Interviewer: One tyrosine on a strand of the target, a DUF317 domain-containing protein from Ornithinimicrobium, offers this 77-residue minibinder both a ring to lean on and a hydroxyl for hydrogen bonding.

The target reads: MKPSPGEVASRVTAIVESPWPRHLEDGLPWLQSFGIDTDTAEETPRRGADRSWHMAAMPSWGAVRAGWGTYRDEFADIFWFLWDGESSADVLRAADDLARALTDVHGDPREVTEATQYSGGSWWWQLEQHSIEMYAYSGAVNPDGYPTGSPCVQLHIDLRAVAEPREAEARRTHG

The starting binder reads: MLTLEEIVKKALDNLEEFDDFSDERKEEVAEVIAGKLRKGGENEVLYYFATNMTYRQRRAQDKTLDDIMDYIEEFLR

Backbone model:
């Protein structure tokens, strides 16, 4: 598996131990220092105070796609889609290996959701300043002829100081 | 029998993580998710959650997908 689960866990640890950039201008060089080719990203349509970019190449990690976002001009999160297109068994095994590696470093996840016939499980580590989320997907069959998703692992890191106010505002503005 | 959009809307209506959405917002999101499922399946929906949802809503994405798939099996035309 490229990247290896241990390599991914080491990168997550480096990110959560680094000073988190405040704004996008400092965030882009920081993402580039991790190997993300930020010029290849696509920005999604802006929604209120949220901006998000995705589909960035990360050549050192192969076919991985990276993304990030801001809230009120503050750098908020980073995410990856890992191991896309590998076999379901290899992806699920890599997810378990990554979960074990993250747990060894960061402690037990606050929440684990077990696999179903449609998902491969999910894990949530809440750290002092960050939230780490992982979701495994086996490539479950879409009923009735819709395109089938491919196996992958989604990995997402939020800065809590930005994500929590964003959550609170979303709840106020929606209702 | 329900359309795919109606199925996604039903899933959003039953999850507390989306209680803050207006009914109009849920309809908009349901149309987007249904389009994503038709175009590229689950992976397109995952990309949409990563870029459009708060982390509380993302934590519900597995439950959301499970509910959608269960409702497809039961209600889709």
């Amino acid at each position: 598996m490229k990247p290896s689960p241990g390599e991914v866990a080491s990168r997550v640890t480096a990110i959560v131990e680094s000073p988190w950039p405040r704004h996008l201008e400092d965030g882009l060089p920081w993402l580039q220092s991790f190997g993300i080719d930020t010029d290849t990203a696509e920005e999604t349509p802006r929604r209120g105070a949220d901006r998000s970019w995705h589909m960035a190449a990360m050549p050192s990690w192969g076919a991985v796609r990276a993304g990030w976002g801001t809230y009120r001009d503050e750098f908020a999160d980073i995410f990856w889609f890992l191991w896309d297109g590998e076999s379901s068994a290899d992806v699920l095994r890599a997810a378990d290996d990554l979960a074990r590696a993250l747990t060894d470093v960061h402690g037990d996840p606050r929440e684990v959701t077990e696999a179903t016939q449609y998902s491969g499980g999910s894990w949530w580590w809440q750290l002092e300043q960050h939230s780490i989320e992982m979701y495994a997907y086996s490539g479950a069959v879409n009923p009735d002829g819709y395109p089938t998703g491919s196996p992958c692992v989604q990995l997402h890191i939020d800065l809590r100081a930005v994500a929590e106010p964003r959550e609170a505002e979303a709840r106020r503005t929606h209702g | 029998m329900l359309t795919l959009e109606e199925i996604v809307k039903k899933a959003l209506d039953n999850l507390e993580e989306f209680d803050d959405f207006s009914d109009e917002r849920k309809e908009e999101v349901a149309e987007v998710i249904a389009g994503k499922l038709r175009k590229g399946g689950e992976n397109e929906v995952l990309y949409y959650f990563a870029t459009n949802m708060t982390y509380r809503q993302r934590r519900a994405q597995d439950k959301t997908l499970d509910d959608i798939m269960d409702y497809i099996e039961e209600f889709l035309r």

What kind of evidence do we have about the pair?

Designer: Every structure and binding effect here is computed, and nothing is measured. Each step makes a substitution in the incumbent, the best design so far, and is judged against it.

Interviewer: What does N52H do, in binder helix 3?

Designer: The modelled interface deteriorates. The asparagine only grazes target R47 and R166, while histidine rests against target T44, and binder Y47 gains a hydrogen bond to target R65. These gains don't explain the setback.

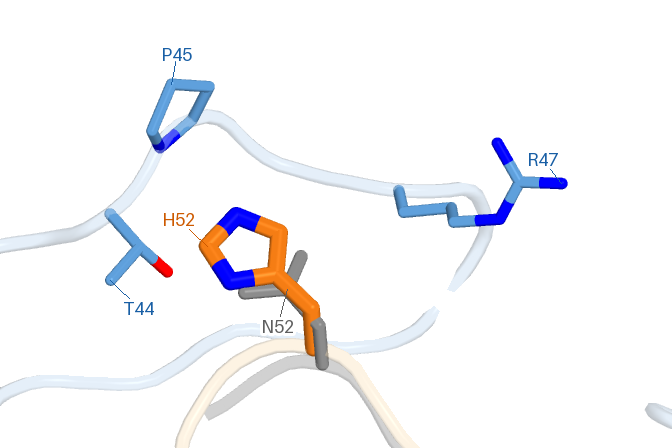
N52H near target T44, P45 and R47, with the old side chain gray, the new one orange and target residues blue. The close-ups each come from a single predicted structure, whose polar contacts are dashed; only those that persist from model to model count as bonds in the text.

Interviewer: And D20H, in a binder loop?

Designer: It is predicted to be very harmful. Aspartate lies against target R171 and forms a salt bridge with it. Histidine removes the negative charge, which may be why the binder can no longer be placed reliably.

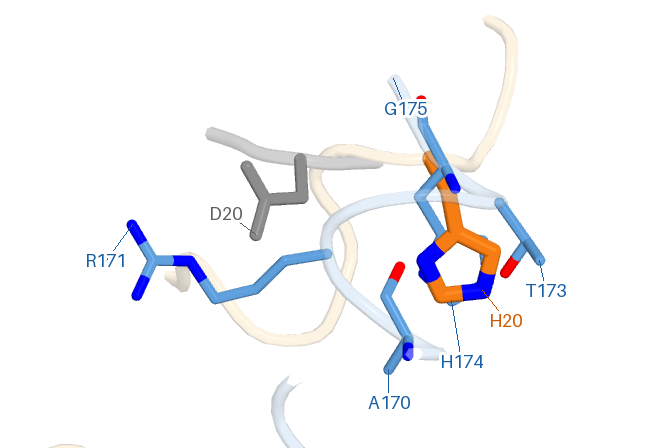
D20H overlaid on the incumbent's pose, near target R171 and H174.

Interviewer: How does T54Y fare, in the loop before helix 4?

Designer: The modelled interface deteriorates sharply. Threonine fits against target R166 and E167, hydrogen-bonding to the latter. The variant's pose is uncertain; tyrosine probably carries its hydroxyl too far out to serve the same purpose.

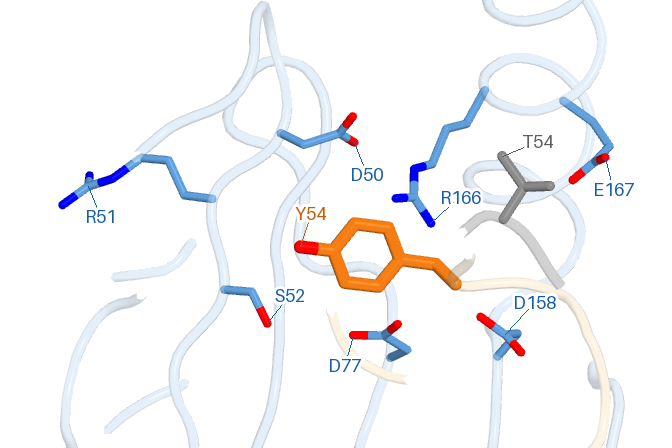
T54Y superimposed on the incumbent's pose, beside target R166 and E167.

Interviewer: What about E73L, in helix 4?

Designer: That is predicted to be harmful. Glutamate's hydrogen bond to target Y118 gives way to leucine's contact with target P143, apparently a poor trade.

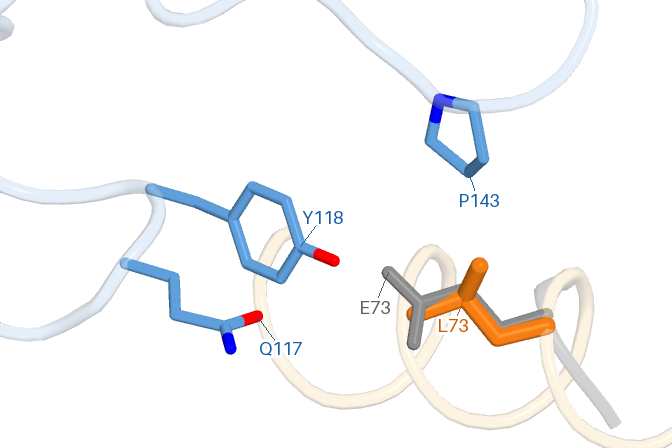
E73L with target Y118 and P143.

Interviewer: And R58Y, in the same helix?

Designer: A large deterioration of the modelled interface follows. Arginine forms salt bridges with target E133 and D158 and lies against H156, while its backbone hydrogen-bonds to target Y135. Although target R166 is close, this acidic spot seems to need a positive charge, and neutral tyrosine yields no dependable pose.

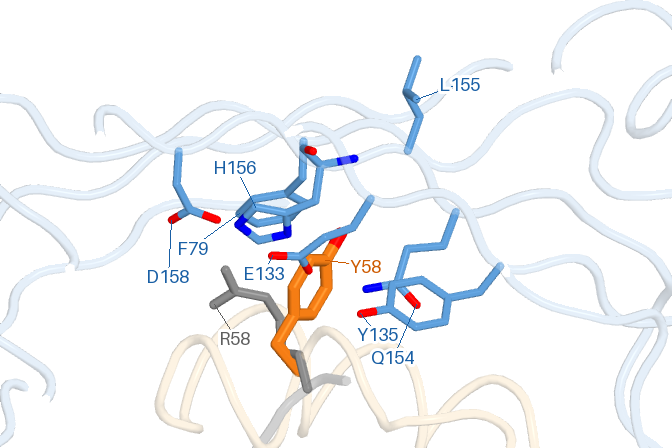
R58Y laid onto the incumbent's pose, among target E133, H156 and D158.

Interviewer: Back at binder position 20, what does D20T do?

Designer: It is predicted to be very harmful, leaving the placement unresolved. Threonine is much smaller than histidine, so their shared inability to form a salt bridge with target R171 is a likelier cause than bulk.

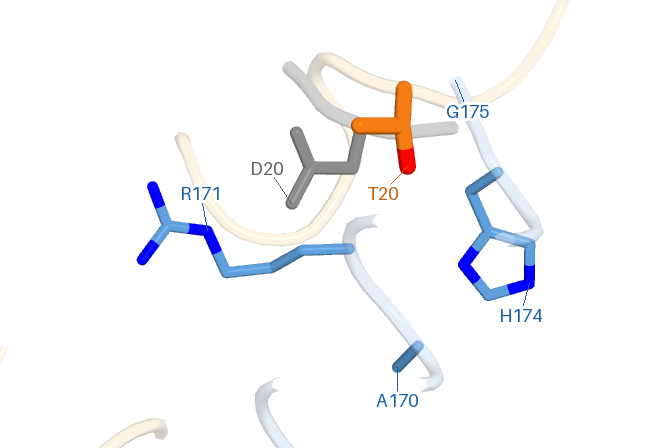
D20T overlaid on the incumbent's pose, near target A170 and R171.

Interviewer: What happens with Q61D, in helix 4?

Designer: The modelled interface deteriorates greatly. Glutamine rests on target Y135 and hydrogen-bonds to target Y137 and Q154. Aspartate gives no trustworthy pose, plausibly because its side chain is shorter, charged and unable to donate a hydrogen bond.

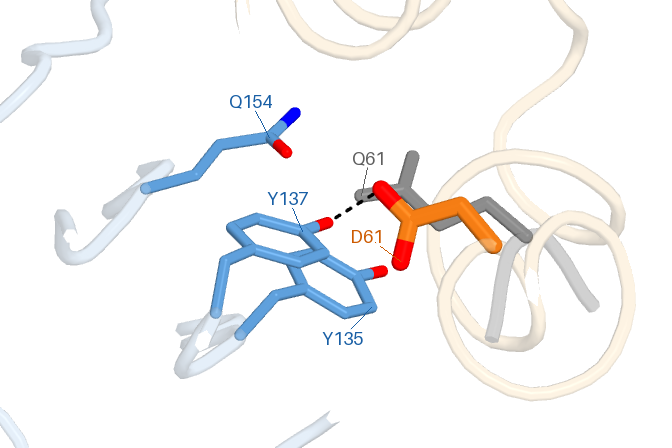
Q61D with target Y135, Y137 and Q154.

Interviewer: And L37M, in helix 2?

Designer: The prediction is that it is very harmful. Leucine only brushes target Y146 and P147, so the contacts don't explain why the pose becomes uncertain. Methionine might disturb the binder's own packing.

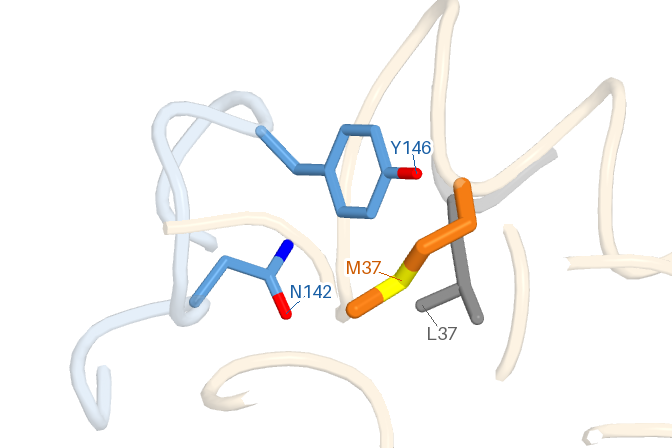
L37M laid onto the incumbent's pose, near target N142 and Y146.

Interviewer: How about L65Y, in helix 4?

Designer: Here the modelled interface deteriorates severely. Leucine makes only glancing contact with target Y137, and the variant has no settled placement. Perhaps there is no room for the larger ring.

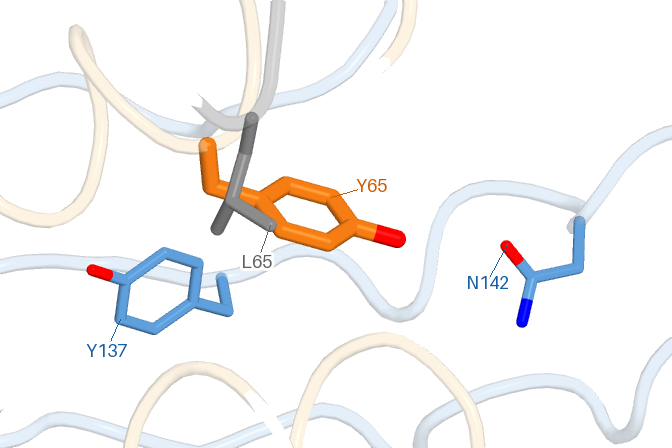
L65Y superimposed on the incumbent's pose, beside target Y137 and N142.

Interviewer: What does T51A do, in helix 3?

Designer: It is predicted to be strongly harmful. Threonine nestles among target T44, S52 and H54. Alanine lacks its branching hydroxyl and methyl groups and probably underfills that space; no reliable pose emerges.

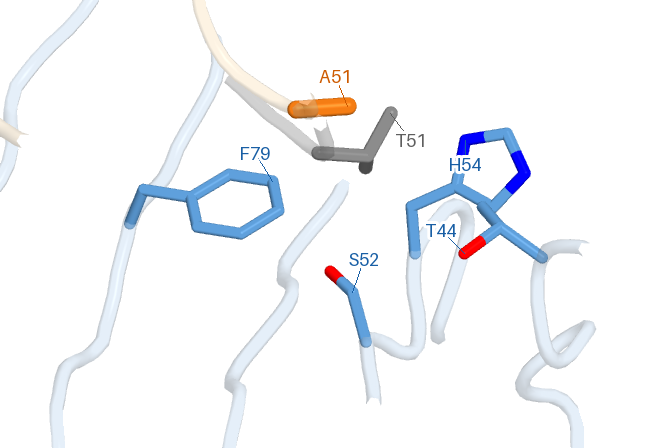
T51A overlaid on the incumbent's pose, among target T44, S52 and H54.

Interviewer: And N43H, earlier in that helix?

Designer: The modelled interface deteriorates. Asparagine touches target G149 and S150, hydrogen-bonding to both the serine's backbone and its side chain. Histidine keeps the backbone bond and reaches target C152, but loses the side-chain bond, which seems to matter more. The starting design is still the incumbent.

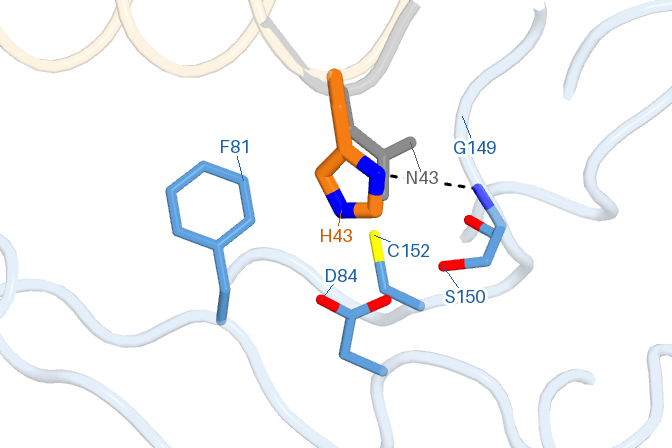
N43H with target G149, S150 and C152.

Interviewer: What comes of M69Y, in helix 4?

Designer: The modelled interface improves greatly, and this variant becomes the incumbent. Methionine lies against target Y118 and P143; tyrosine lies against Y118 and N142. A ring with a polar tip plausibly suits that aromatic and amide pair. Elsewhere, binder Y47 gains a hydrogen bond to target R65, and binder R56 loses its backbone bond to target E167, so the effect may not be purely local.

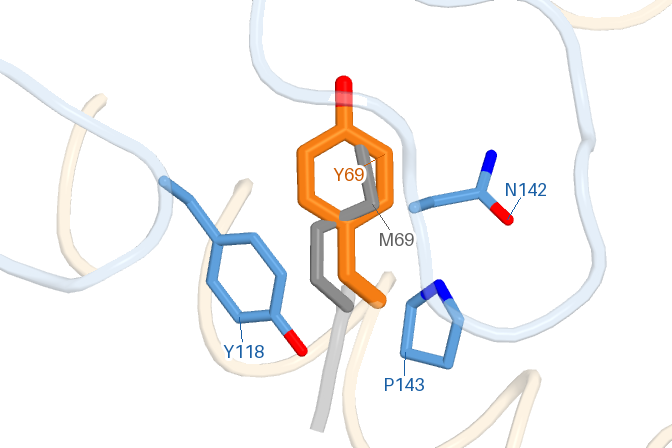
M69Y with target Y118, N142 and P143.

Interviewer: With M69Y carried forward, how does N52R fare?

Designer: It is predicted to be harmful. Where asparagine scarcely reaches target R47, arginine presses against it and hydrogen-bonds to the backbone of target P45. Repulsion between the positive charges may outweigh the new bond, though that cannot account for the earlier histidine result.

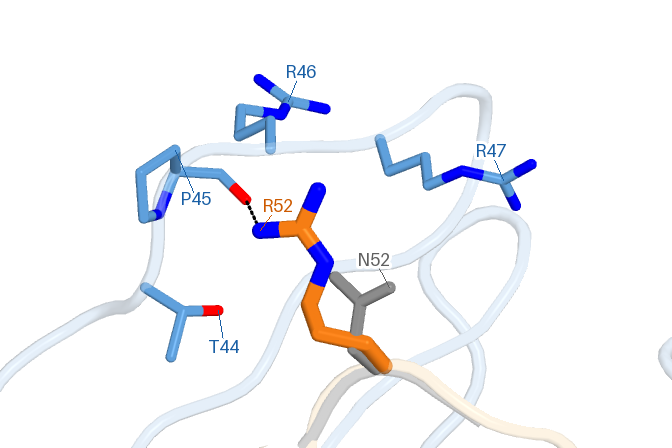
N52R with target P45 and R47.

Interviewer: And R58T?

Designer: The modelled interface deteriorates drastically, with no credible pose. Small threonine, like bulky tyrosine, cannot form salt bridges with target E133 and D158, which supports the inference that this position needs charge and reach.

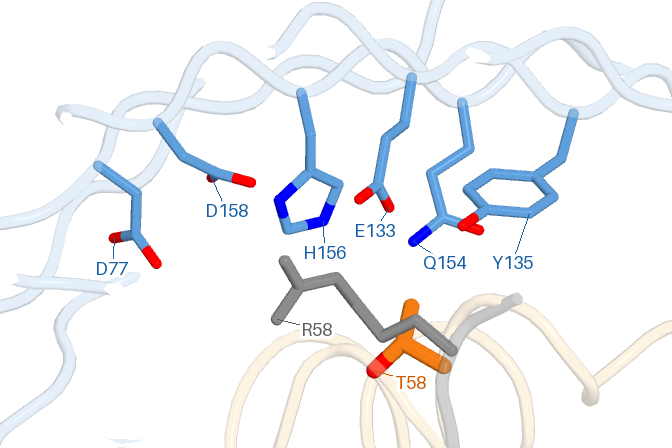
R58T with target E133, H156 and D158.

Interviewer: What about N43Y?

Designer: This step is predicted to be very harmful. The incumbent's asparagine hydrogen-bonds to target S150, whereas tyrosine leaves the placement in doubt. With histidine costly and tyrosine more so, this target loop appears to prefer a compact amide.

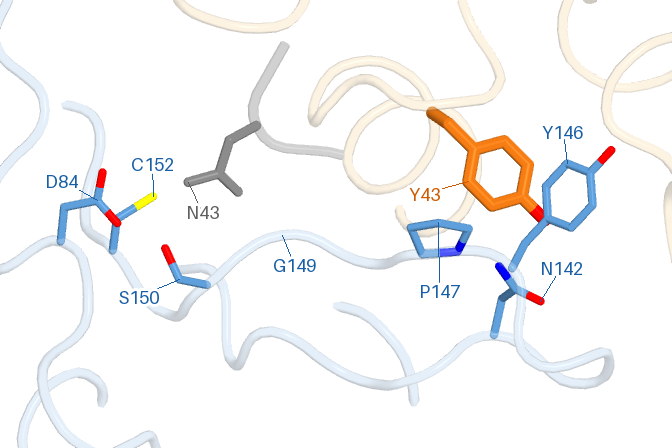
N43Y laid onto the incumbent's pose, near target G149, S150 and C152.

Interviewer: How does E28L turn out, in helix 2?

Designer: It makes the modelled interface deteriorate. In the incumbent, glutamate forms a salt bridge with target R47. Leucine finds no lasting partner on the target, so the lost charge pairing is the likely cost.

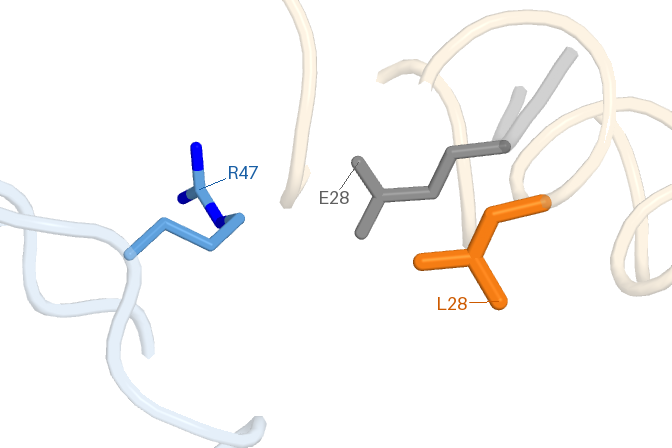
E28L beside target R47.

Interviewer: And E42R, in helix 3?

Designer: It is predicted to be helpful, and it is kept. Glutamate only skims target Y137 and the loops nearby. Arginine lies against target Y137 and G149 and hydrogen-bonds to the backbone of S138, G149 and S150. Its guanidinium group can donate to backbone carbonyls, as glutamate cannot, which probably explains the gain. Elsewhere, the backbones of binder M53 and R56 gain bonds to target R166 and E167 respectively, binder R59 meets target E133, and binder Y47 loses its bond to target R65.

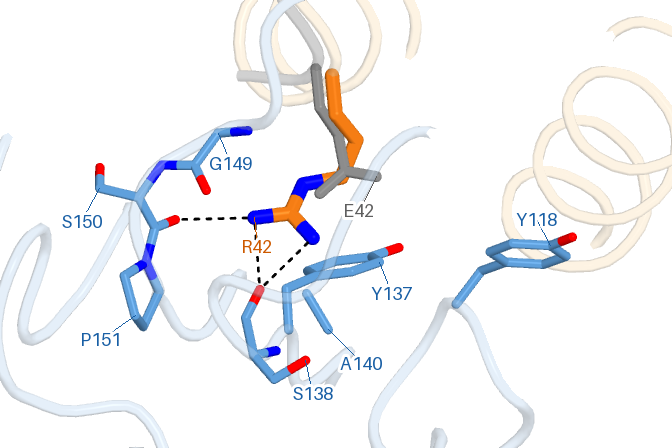
E42R with target Y137, S138, G149 and S150.

Interviewer: Which design is best overall?

Designer: M69Y/E42R, whose modelled interface improves greatly on the starting one and is predicted with confidence.

Its sequence is: MLTLEEIVKKALDNLEEFDDFSDERKEEVAEVIAGKLRKGGRNEVLYYFATNMTYRQRRAQDKTLDDIYDYIEEFLR

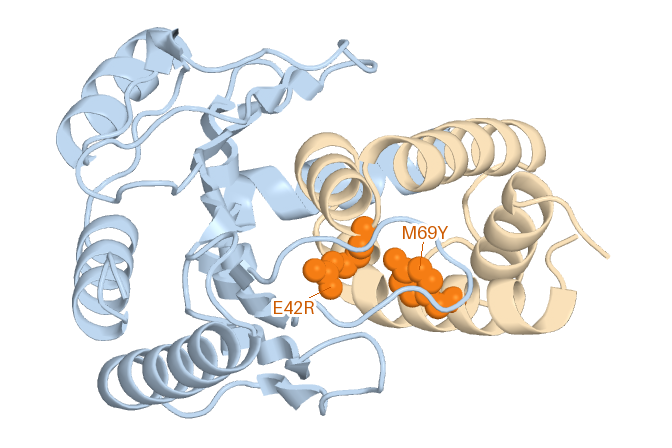
The whole final complex, with the target pale blue, the binder pale orange and the M69Y/E42R side chains as orange spheres.

Interviewer: So what does this target want from a binder?

Designer: The predictions favor an interface carried mainly by binder helices 3 and 4. On helix 4, that means arginine at 58 for target E133 and D158, glutamine at 61 for target Y137 and Q154, and tyrosine at 69 against target Y118 and N142. On helix 3, it means arginine at 42 donating to the target's loop backbone, a compact asparagine at 43 for target S150, and threonine filling the space at 51.

In the binder's loops, they favor threonine at 54 for target E167 and aspartate at 20 beside target R171, although the final model shows that pair touching without a salt bridge.

They disfavor rings at binder positions 43, 54, 58 and 65, leucine in place of the glutamates at 28 and 73, methionine at 37, and histidine or arginine at 52. An added contact does not guarantee better predicted binding, and a residue that hardly meets the target may still be hard to replace.